The target is a bacterial dehydrogenase.

Target sequence: MMGSDKTVYVVLGGTSGIGAELAKQLESEHTIVHVASRQTGLDISDEKSVYHYFETIGAFDHLIVTAGSYAPAGKVVDVEVTQAKYAFDTKFWGAVLAAKHGARYLKQGGSITLTSGMLSRKVVANTYVKAAINAAIEATTKVLAKELAPIRVNAISPGLTKTEAYKGMNADDRDAMYQRTQSHLPVGKVGEASDIAMAYLFAIQNSYMTGTVIDVDGGALLG

Starting binder sequence: SFSMAAVIEERGLPPDEADEVFFTVFEEFFPDDFDYDPDDEEDRRRFQENLRRLLEANLRRLRR

Here is the predicted structure of the unmutated complex.
């Protein structure tokens, strides 16, 4: 069938982790899935890079942003603010730039799905940078849903998820972390990338959902 | 890669305190870098730096 009859998805952060699993689940004879990341040459923190990317892609139906960068851990008195600002530039401002420059190319009935994280609401020492970024995304999601209507704008808030991001952790430490998390989560397991990807699909497909944050954390916020 | 379990063992803490440190670090560590490349040297360095910083902070807390 001709490509003009297909549903077009853009997944920023779609080359690894949850974004890659989502891109895989979106692929069909009826879809076109564009993935982008640092690995493909997109600098989501650079407005000219983001502007050019969407100009090249053209019209599309759904934007998904799973991209982010590694936020520094530590107490406010110990964290280098430059590192904190860099994390903000990529995850928070990257999401804003993607929405800003992608919105004009969204077709009627289109949507934007952003990514936050459970630390926006779970209070844990040494996490203020992550907490601030994720909370800012959740608040911004609601404003964008109102401003860009009838384009729908939602956010997914994942909990601990088995992805290649933990490959750099000592294997025994990682296995202990997974086993401990499994035993304490209400659902009795650590999340898989596919569990999280299904939440993105739900937000994309449900035409009555806008301005909401969907928690997919196995019940982590209940403790 | 750096082993938190080995560092904690070297300190000789009672088992219940060793477990507290080990799992508190995990509660604090939650990476959410979806565009993180574990094969990149700088990303791996920052990952290990965060773990080490959290471990030392928690070990220091118990010295009170």

All structures and binding effects described here are computed, not measured.

With F34M in place, predicted binding is about the same as for the starting binder, which remains the reference. In the binder's loop, Phe34 rests against target Ile18, Thr66 and Thr115, while the methionine lies against target Ser37, Ile44 and Ala67. One hydrophobic side chain seems to stand in for the other by finding different partners.

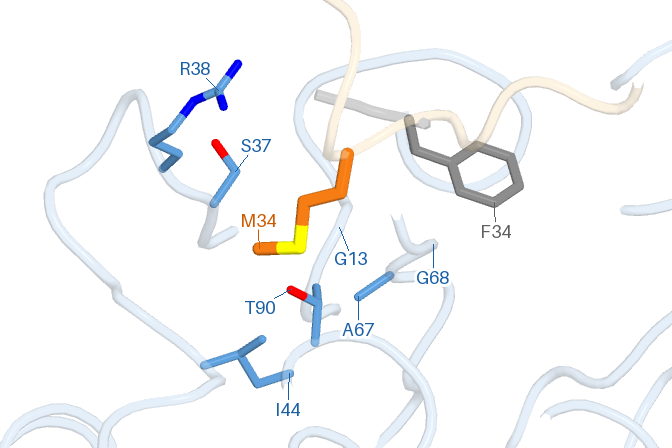
F34M near target Ser37, Ile44 and Ala67, with the old binder laid onto the new pose, the old side chain gray, the new one orange and target residues blue. Throughout, dashed lines are the polar contacts of just the one model drawn; the text counts only contacts that most of the models share.

For D40I, predicted binding persists essentially unchanged, and the mutation is not kept. Neither aspartate nor isoleucine at this loop position holds a lasting contact with the target, which probably explains why trading a charge for a hydrophobic group matters so little.

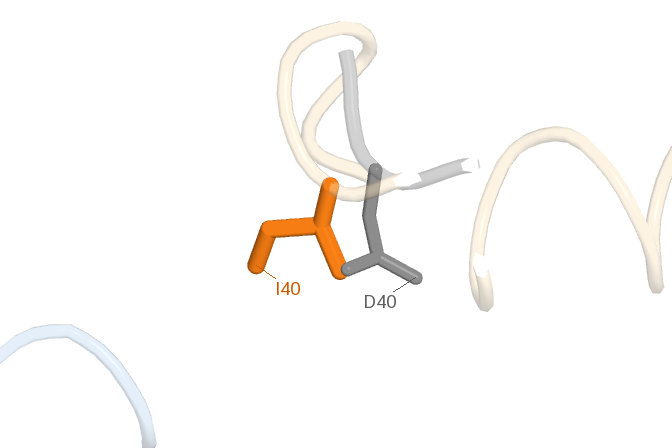
D40I, with no target residue close enough to be drawn.

With D35I/L54F in place, the target is predicted to be engaged worse than by the reference. Loop residue Asp35 contacts target Ala67 and hydrogen-bonds through its backbone to target Arg38, whereas isoleucine only grazes that arginine. In the binder's third helix, Phe54 keeps the leucine's contact with target Ala73 but not with Asn126, which also loses its hydrogen bond from binder Glu28. Either mutation could be responsible, and both are dropped.

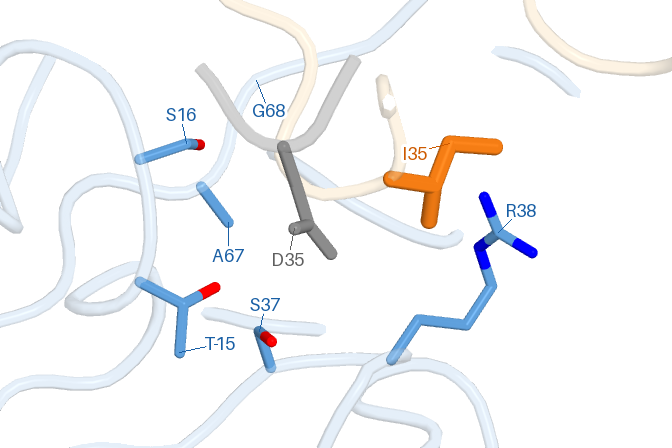
D35I beside target Ser37, Arg38 and Ala67.

The model says F23Y/F26L/P31A strengthens the interface, and this design becomes the reference. All three positions lie in the binder's second helix. Tyr23 leans on target Arg180 as the phenylalanine did, and the smaller Leu26 keeps target Met177 while releasing Met169 and Asp173. Position 31 moves from target Tyr70 and Tyr166 to Leu119 and Val124, aliphatic partners that suit an alanine methyl group. Binder Glu27 also gains a salt bridge to target Arg180. Removing the proline may let the helix settle differently, but no single mutation can be credited.

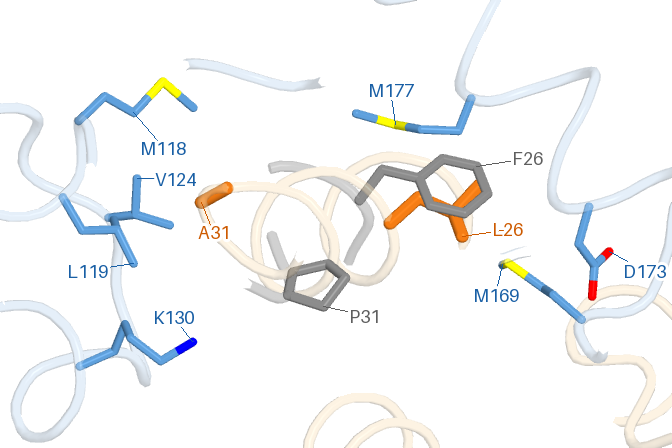
F26L and P31A among target Leu119, Val124, Met169 and Met177.

Against the reference, the E27L variant loses heavily on predicted affinity and is discarded. Binder Glu27 lies along target Met177 and Arg180 and pairs with the arginine's charge. Leucine contacts target Val124 instead, and the binder shifts, with its Asn50 losing hold of target Ala71 and Pro72. The hydrophobic side chain may draw the second helix into a poorer placement, so the cost need not come from the missing salt bridge.

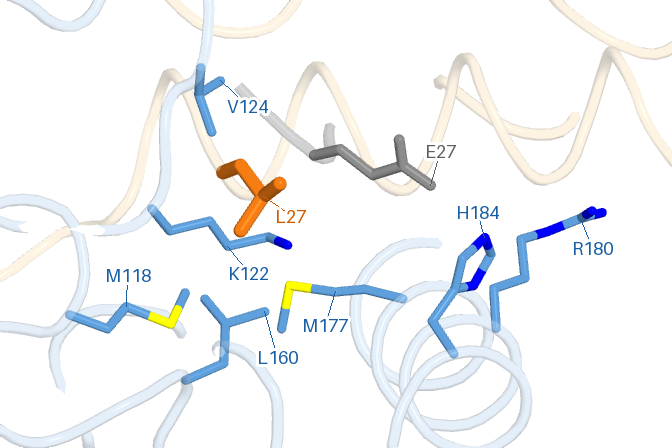
E27L with target Val124, Met177 and Arg180.

With F47I/Q48R in the third helix, modelled binding is weaker than for the reference, and the pair is dropped. Binder Phe47 sits against target Tyr166 and Met169, good partners for an aromatic ring, while the shorter isoleucine hardly reaches target Ala165. Binder Gln48 only brushes target Gly168, and arginine finds no stable partner. Loss of the ring is the likelier cause, although this design does not separate the two mutations.

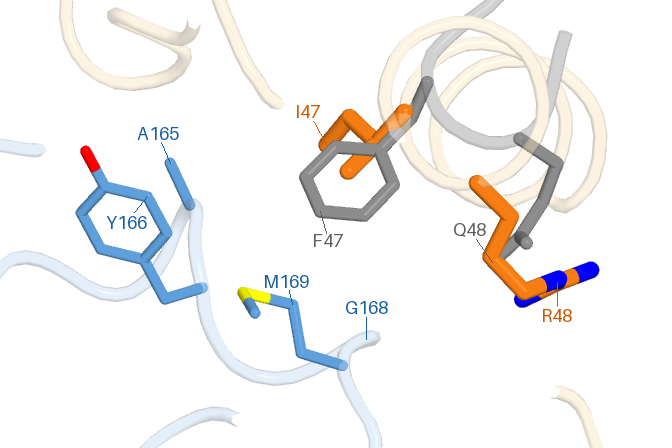
F47I and Q48R near target Ala165, Tyr166, Gly168 and Met169.

For F34S, predicted binding deteriorates relative to the reference, so phenylalanine stays. In the reference, binder Phe34 makes only a glancing contact with target Ala165. Serine hydrogen-bonds to the backbone of target Thr66 and, through its own backbone, to target Ser16. Elsewhere, binder Glu27 loses its salt bridge and binder Phe30 leaves target Tyr166. The new polar bonds may not repay the cost of shedding water and rearranging the interface.

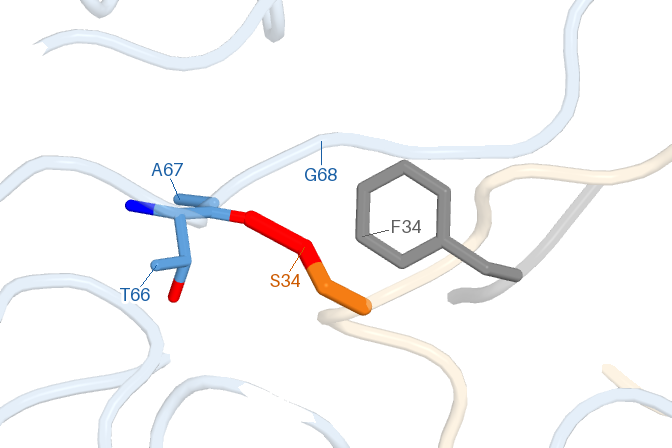
F34S near target Thr66, Ala67 and Gly68, with the old binder laid onto the new pose.

With M4L in place, the target is expected to be engaged better than by the reference, and the mutation is carried forward. This first-helix position hydrogen-bonds through its backbone to target Asp173 with either side chain, so the contacts do not explain the gain.

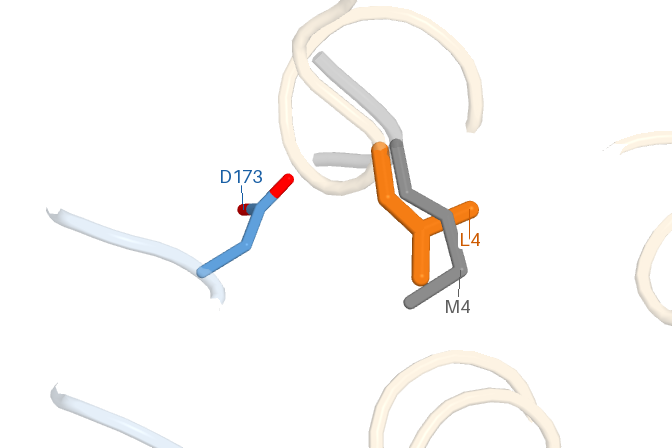
M4L beside target Asp173.

According to the model, F2Y/D37E weakens the interface, and neither mutation is kept. Both positions previously only skim the target. Now Tyr2, near the binder's N-terminus, forms a backbone-to-backbone hydrogen bond with target Asn170, and the longer Glu37 in the loop hydrogen-bonds to target Gln39. However, binder Asp32 loses its salt bridge to target Lys130, and binder Arg53 its hydrogen bond to the backbone of target Ala73. The local gains appear to be outweighed by losses elsewhere.

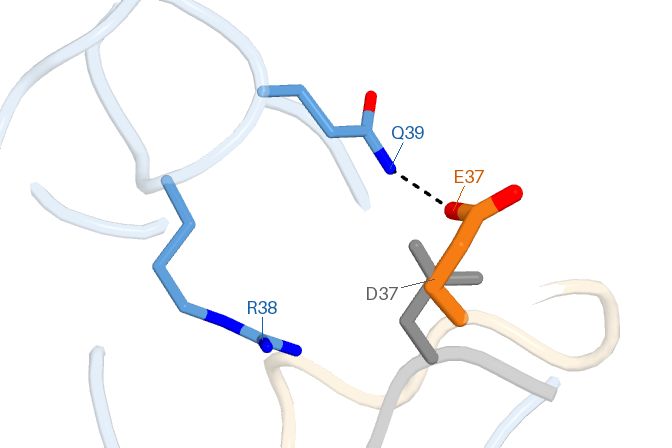
D37E beside target Arg38 and Gln39.

Against the reference, the F30A variant wins on predicted affinity and takes its place. In the second helix, Phe30 touches target Leu160, Tyr166, Met169, Arg174 and Met177, of which alanine retains only Leu160 and Met177. Other binder residues gain contacts: Leu26 with target Ala176, Phe29 with target Tyr166, and Phe34 with target Ser69. For all its contacts, the ring may be too bulky here, with a methyl group letting its neighbors seat better.

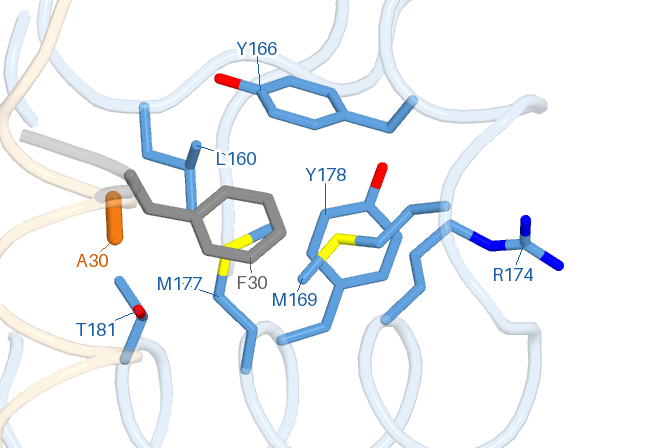
F30A among target Leu160, Tyr166, Met169, Arg174 and Met177.

With F29D in place, computed binding is far weaker than for the reference, and the mutation is rejected. Phe29, in the binder's second helix, lies against target Tyr166 and Met169. The aspartate design cannot be placed reliably on the target, so its contacts are unknown. A plausible reading is that a small, charged group is a poor match for this aromatic and sulfur-containing patch.

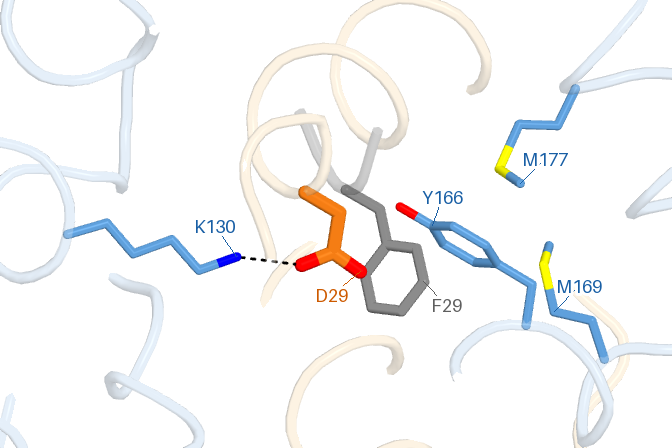
F29D with target Lys130, Tyr166, Met169 and Met177.

For F22E/E27Y/P38Y, predicted binding deteriorates and the reference stands. In the second helix, Phe22 rests on target Asp173 and Ala176, and glutamate brings a negative charge close to that aspartate. Binder Tyr27 gives up target Arg180 for Val124, as leucine did at this position. In the loop, Tyr38 extends the proline's contact with target Glu164 to Ala165, Lys167 and Gly168, hydrogen-bonding to the glycine backbone. Charge repulsion or the change at position 27 may outweigh that broader contact, but the effects cannot be separated.

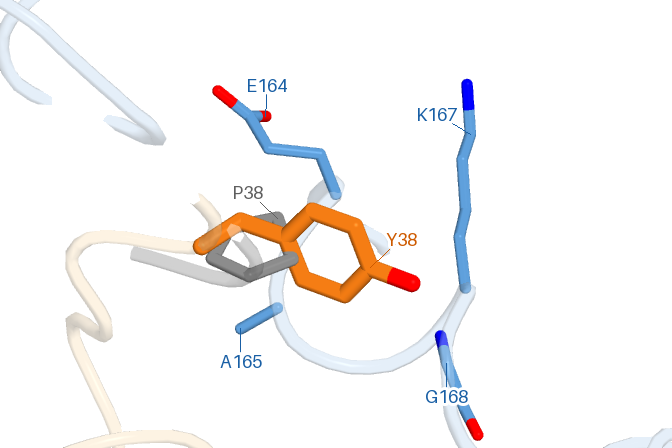
P38Y with target Glu164, Ala165, Lys167 and Gly168.

With D33P in place, the target is predicted to be engaged about as well as by the reference, which is retained. Loop residue Asp33 forms salt bridges with target Lys91 and Lys130 and a hydrogen bond with target Asn134. Proline instead nestles against target Gly159 and Leu160, while binder Asp32 gains contact with target Leu119 and Lys130. Polar interactions seem to be exchanged for packing of similar worth.

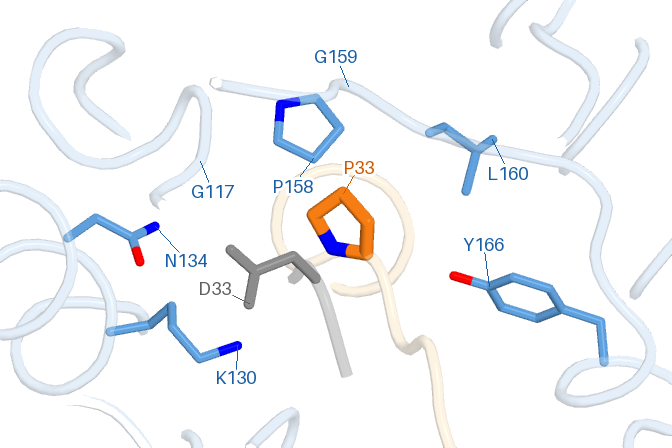
D33P among target Lys130, Asn134, Gly159 and Leu160.

The model says D33P/F34M strengthens the interface, and the pair enters the reference. Binder Pro33 again trades the target's lysines for Gly159 and Leu160. Where binder Phe34 touched target Ser69 and Tyr70, Met34 lies against target Ala165 and Tyr166, and its backbone hydrogen-bonds to target Thr163 and Tyr166. D33P alone is neutral, as is F34M on the starting binder, so the two appear to cooperate. Proline restricts the backbone and may favor a loop shape that methionine can adopt more readily than phenylalanine.

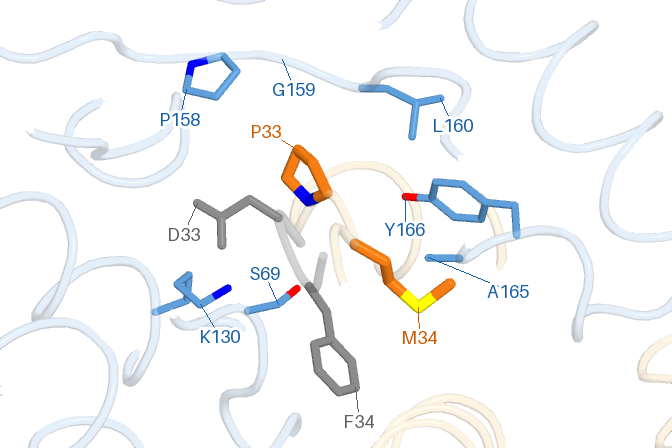
D33P and F34M with target Gly159, Leu160, Ala165 and Tyr166.

Against the reference, the D40Q/F47N variant loses on predicted affinity and is set aside. Loop position 40 stays at the fringe of target Arg38 with either side chain. In the third helix, Phe47 now rests on target Ser69 and Tyr70, and asparagine keeps no lasting contact. The binder's loop also loses hydrogen bonds to target Thr163 and Ile18. Since position 40 tolerated isoleucine earlier, the missing ring is again the likelier cause.

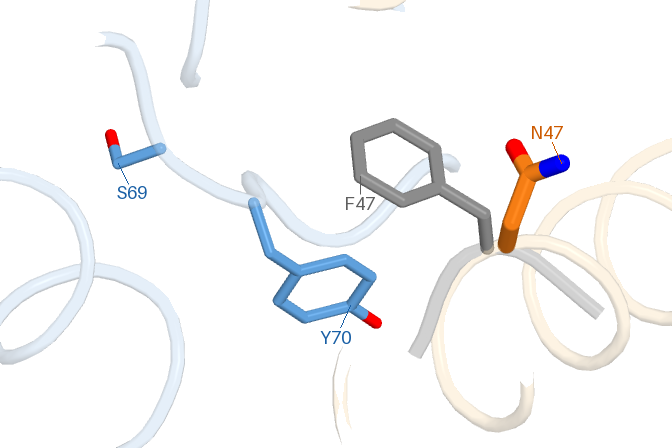
F47N beside target Ser69 and Tyr70.

With E27Q in place, modelled binding is about the same as for the reference, which keeps its glutamate. Glutamine gives up the salt bridge to target Arg180 and has no stable target contact, while binder Phe22 gains one with target Asp173. The salt bridge therefore looks dispensable. This suggests that the large E27L penalty owes more to the hydrophobic replacement and the shifted pose than to the lost charge.

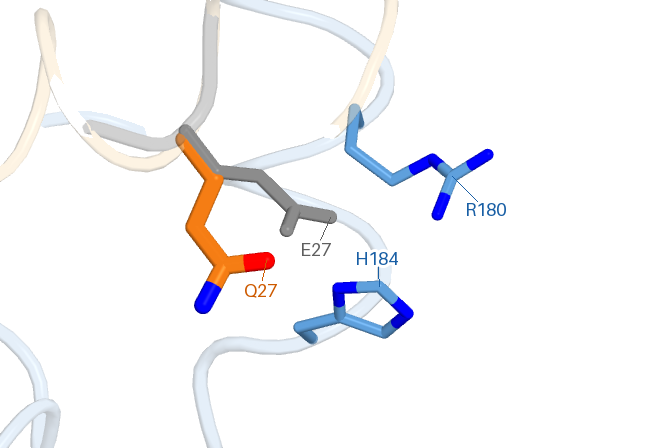
E27Q near target Arg180 and His184.

For M34Y, predicted binding is essentially unchanged, and methionine stays in the reference. Tyrosine preserves the loop's backbone hydrogen bonds to target Thr163 and Tyr166 and still touches Tyr166, though no longer Ala165. Binder Phe47 switches from target Ser69 and Tyr70 to Tyr166 and Met169. With those backbone bonds intact, either large side chain seems to serve.

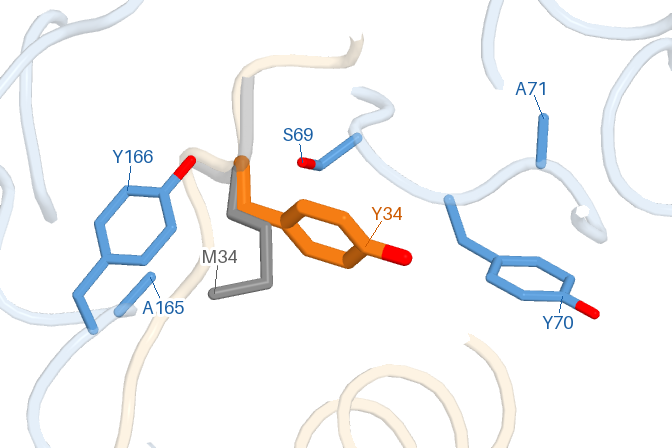
M34Y among target Ser69, Tyr70, Ala165 and Tyr166.

With A30I in place, the target is predicted to be engaged far worse than by the reference, so alanine stays. Binder Ala30 fits against target Leu160 and Met177, while isoleucine loses both and makes a backbone hydrogen bond to target Lys130. The binder shifts, separating its Glu27 from target Arg180 and its Ala31 from target Val124. Together with F30A, this points to limited room, where a side chain branched close to the backbone is especially awkward.

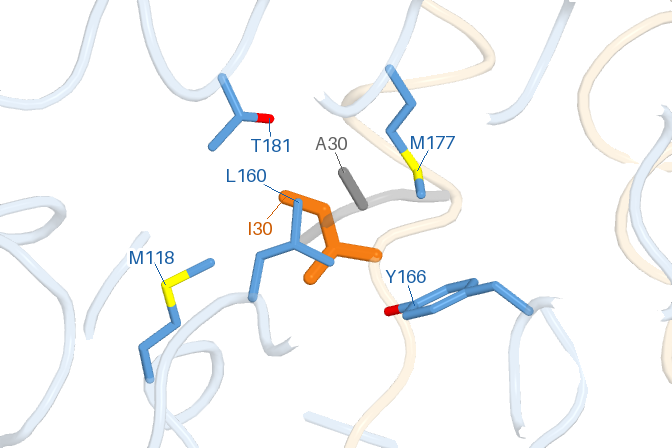
A30I with target Met118, Leu160, Tyr166 and Met177.

The best design overall carries M4L/F23Y/F26L/F30A/P31A/D33P/F34M. It is predicted to bind far better than the starting binder, and its interface is modelled with confidence.

Final binder sequence: SFSLAAVIEERGLPPDEADEVFYTVLEEFAADPMDYDPDDEEDRRRFQENLRRLLEANLRRLRR

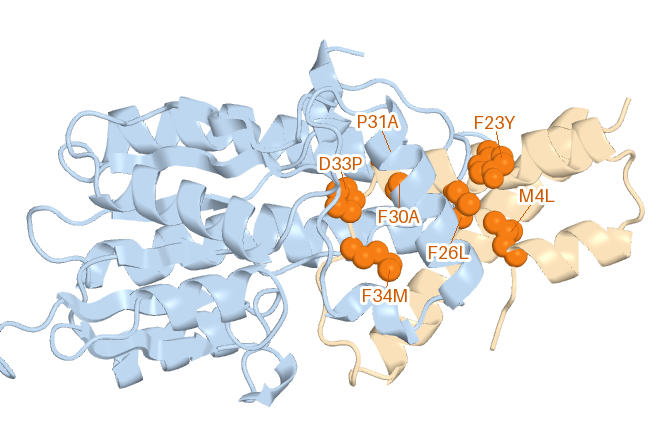
The whole final complex, with the target pale blue, the binder pale orange and the side chains that differ from the start as orange spheres.

The predictions favor a second helix that fits closely against the target's hydrophobic surface. Binder Phe22 and Leu26 cover target Ala176, with Leu26 also reaching Met177, and binder Phe29 covers target Met169. Binder position 30 does best as a small alanine against target Leu160 and Met177. Binder Tyr23, against target Arg180, and Ala31, against target Val124, are supported only as a set with Leu26. Position 27 accepts glutamate or glutamine, so polarity seems to matter more there than charge. In the first helix, leucine is preferred to methionine at position 4, for no evident reason.

In the binder's loop, the predictions favor Pro33 against target Gly159 and Leu160, combined with methionine or tyrosine at position 34, whose backbone bonds to target Thr163 and Tyr166. Binder Asp32 pairs with target Lys130, and binder Asn50 bonds to the backbone of target Ala71 and Ala73, though neither is tested by mutation. The third helix appears to need an aromatic ring at position 47, with the caveat that both replacements come alongside another mutation.

The changes to avoid in the binder, as far as these predictions go, are aspartate at position 29, bulk at 30, leucine at 27 and serine at 34, and probably also an acid at 22, next to target Asp173. Extra contacts at a mutated residue are a poor guide on their own, since several designs gain them while the rest of the interface gives way.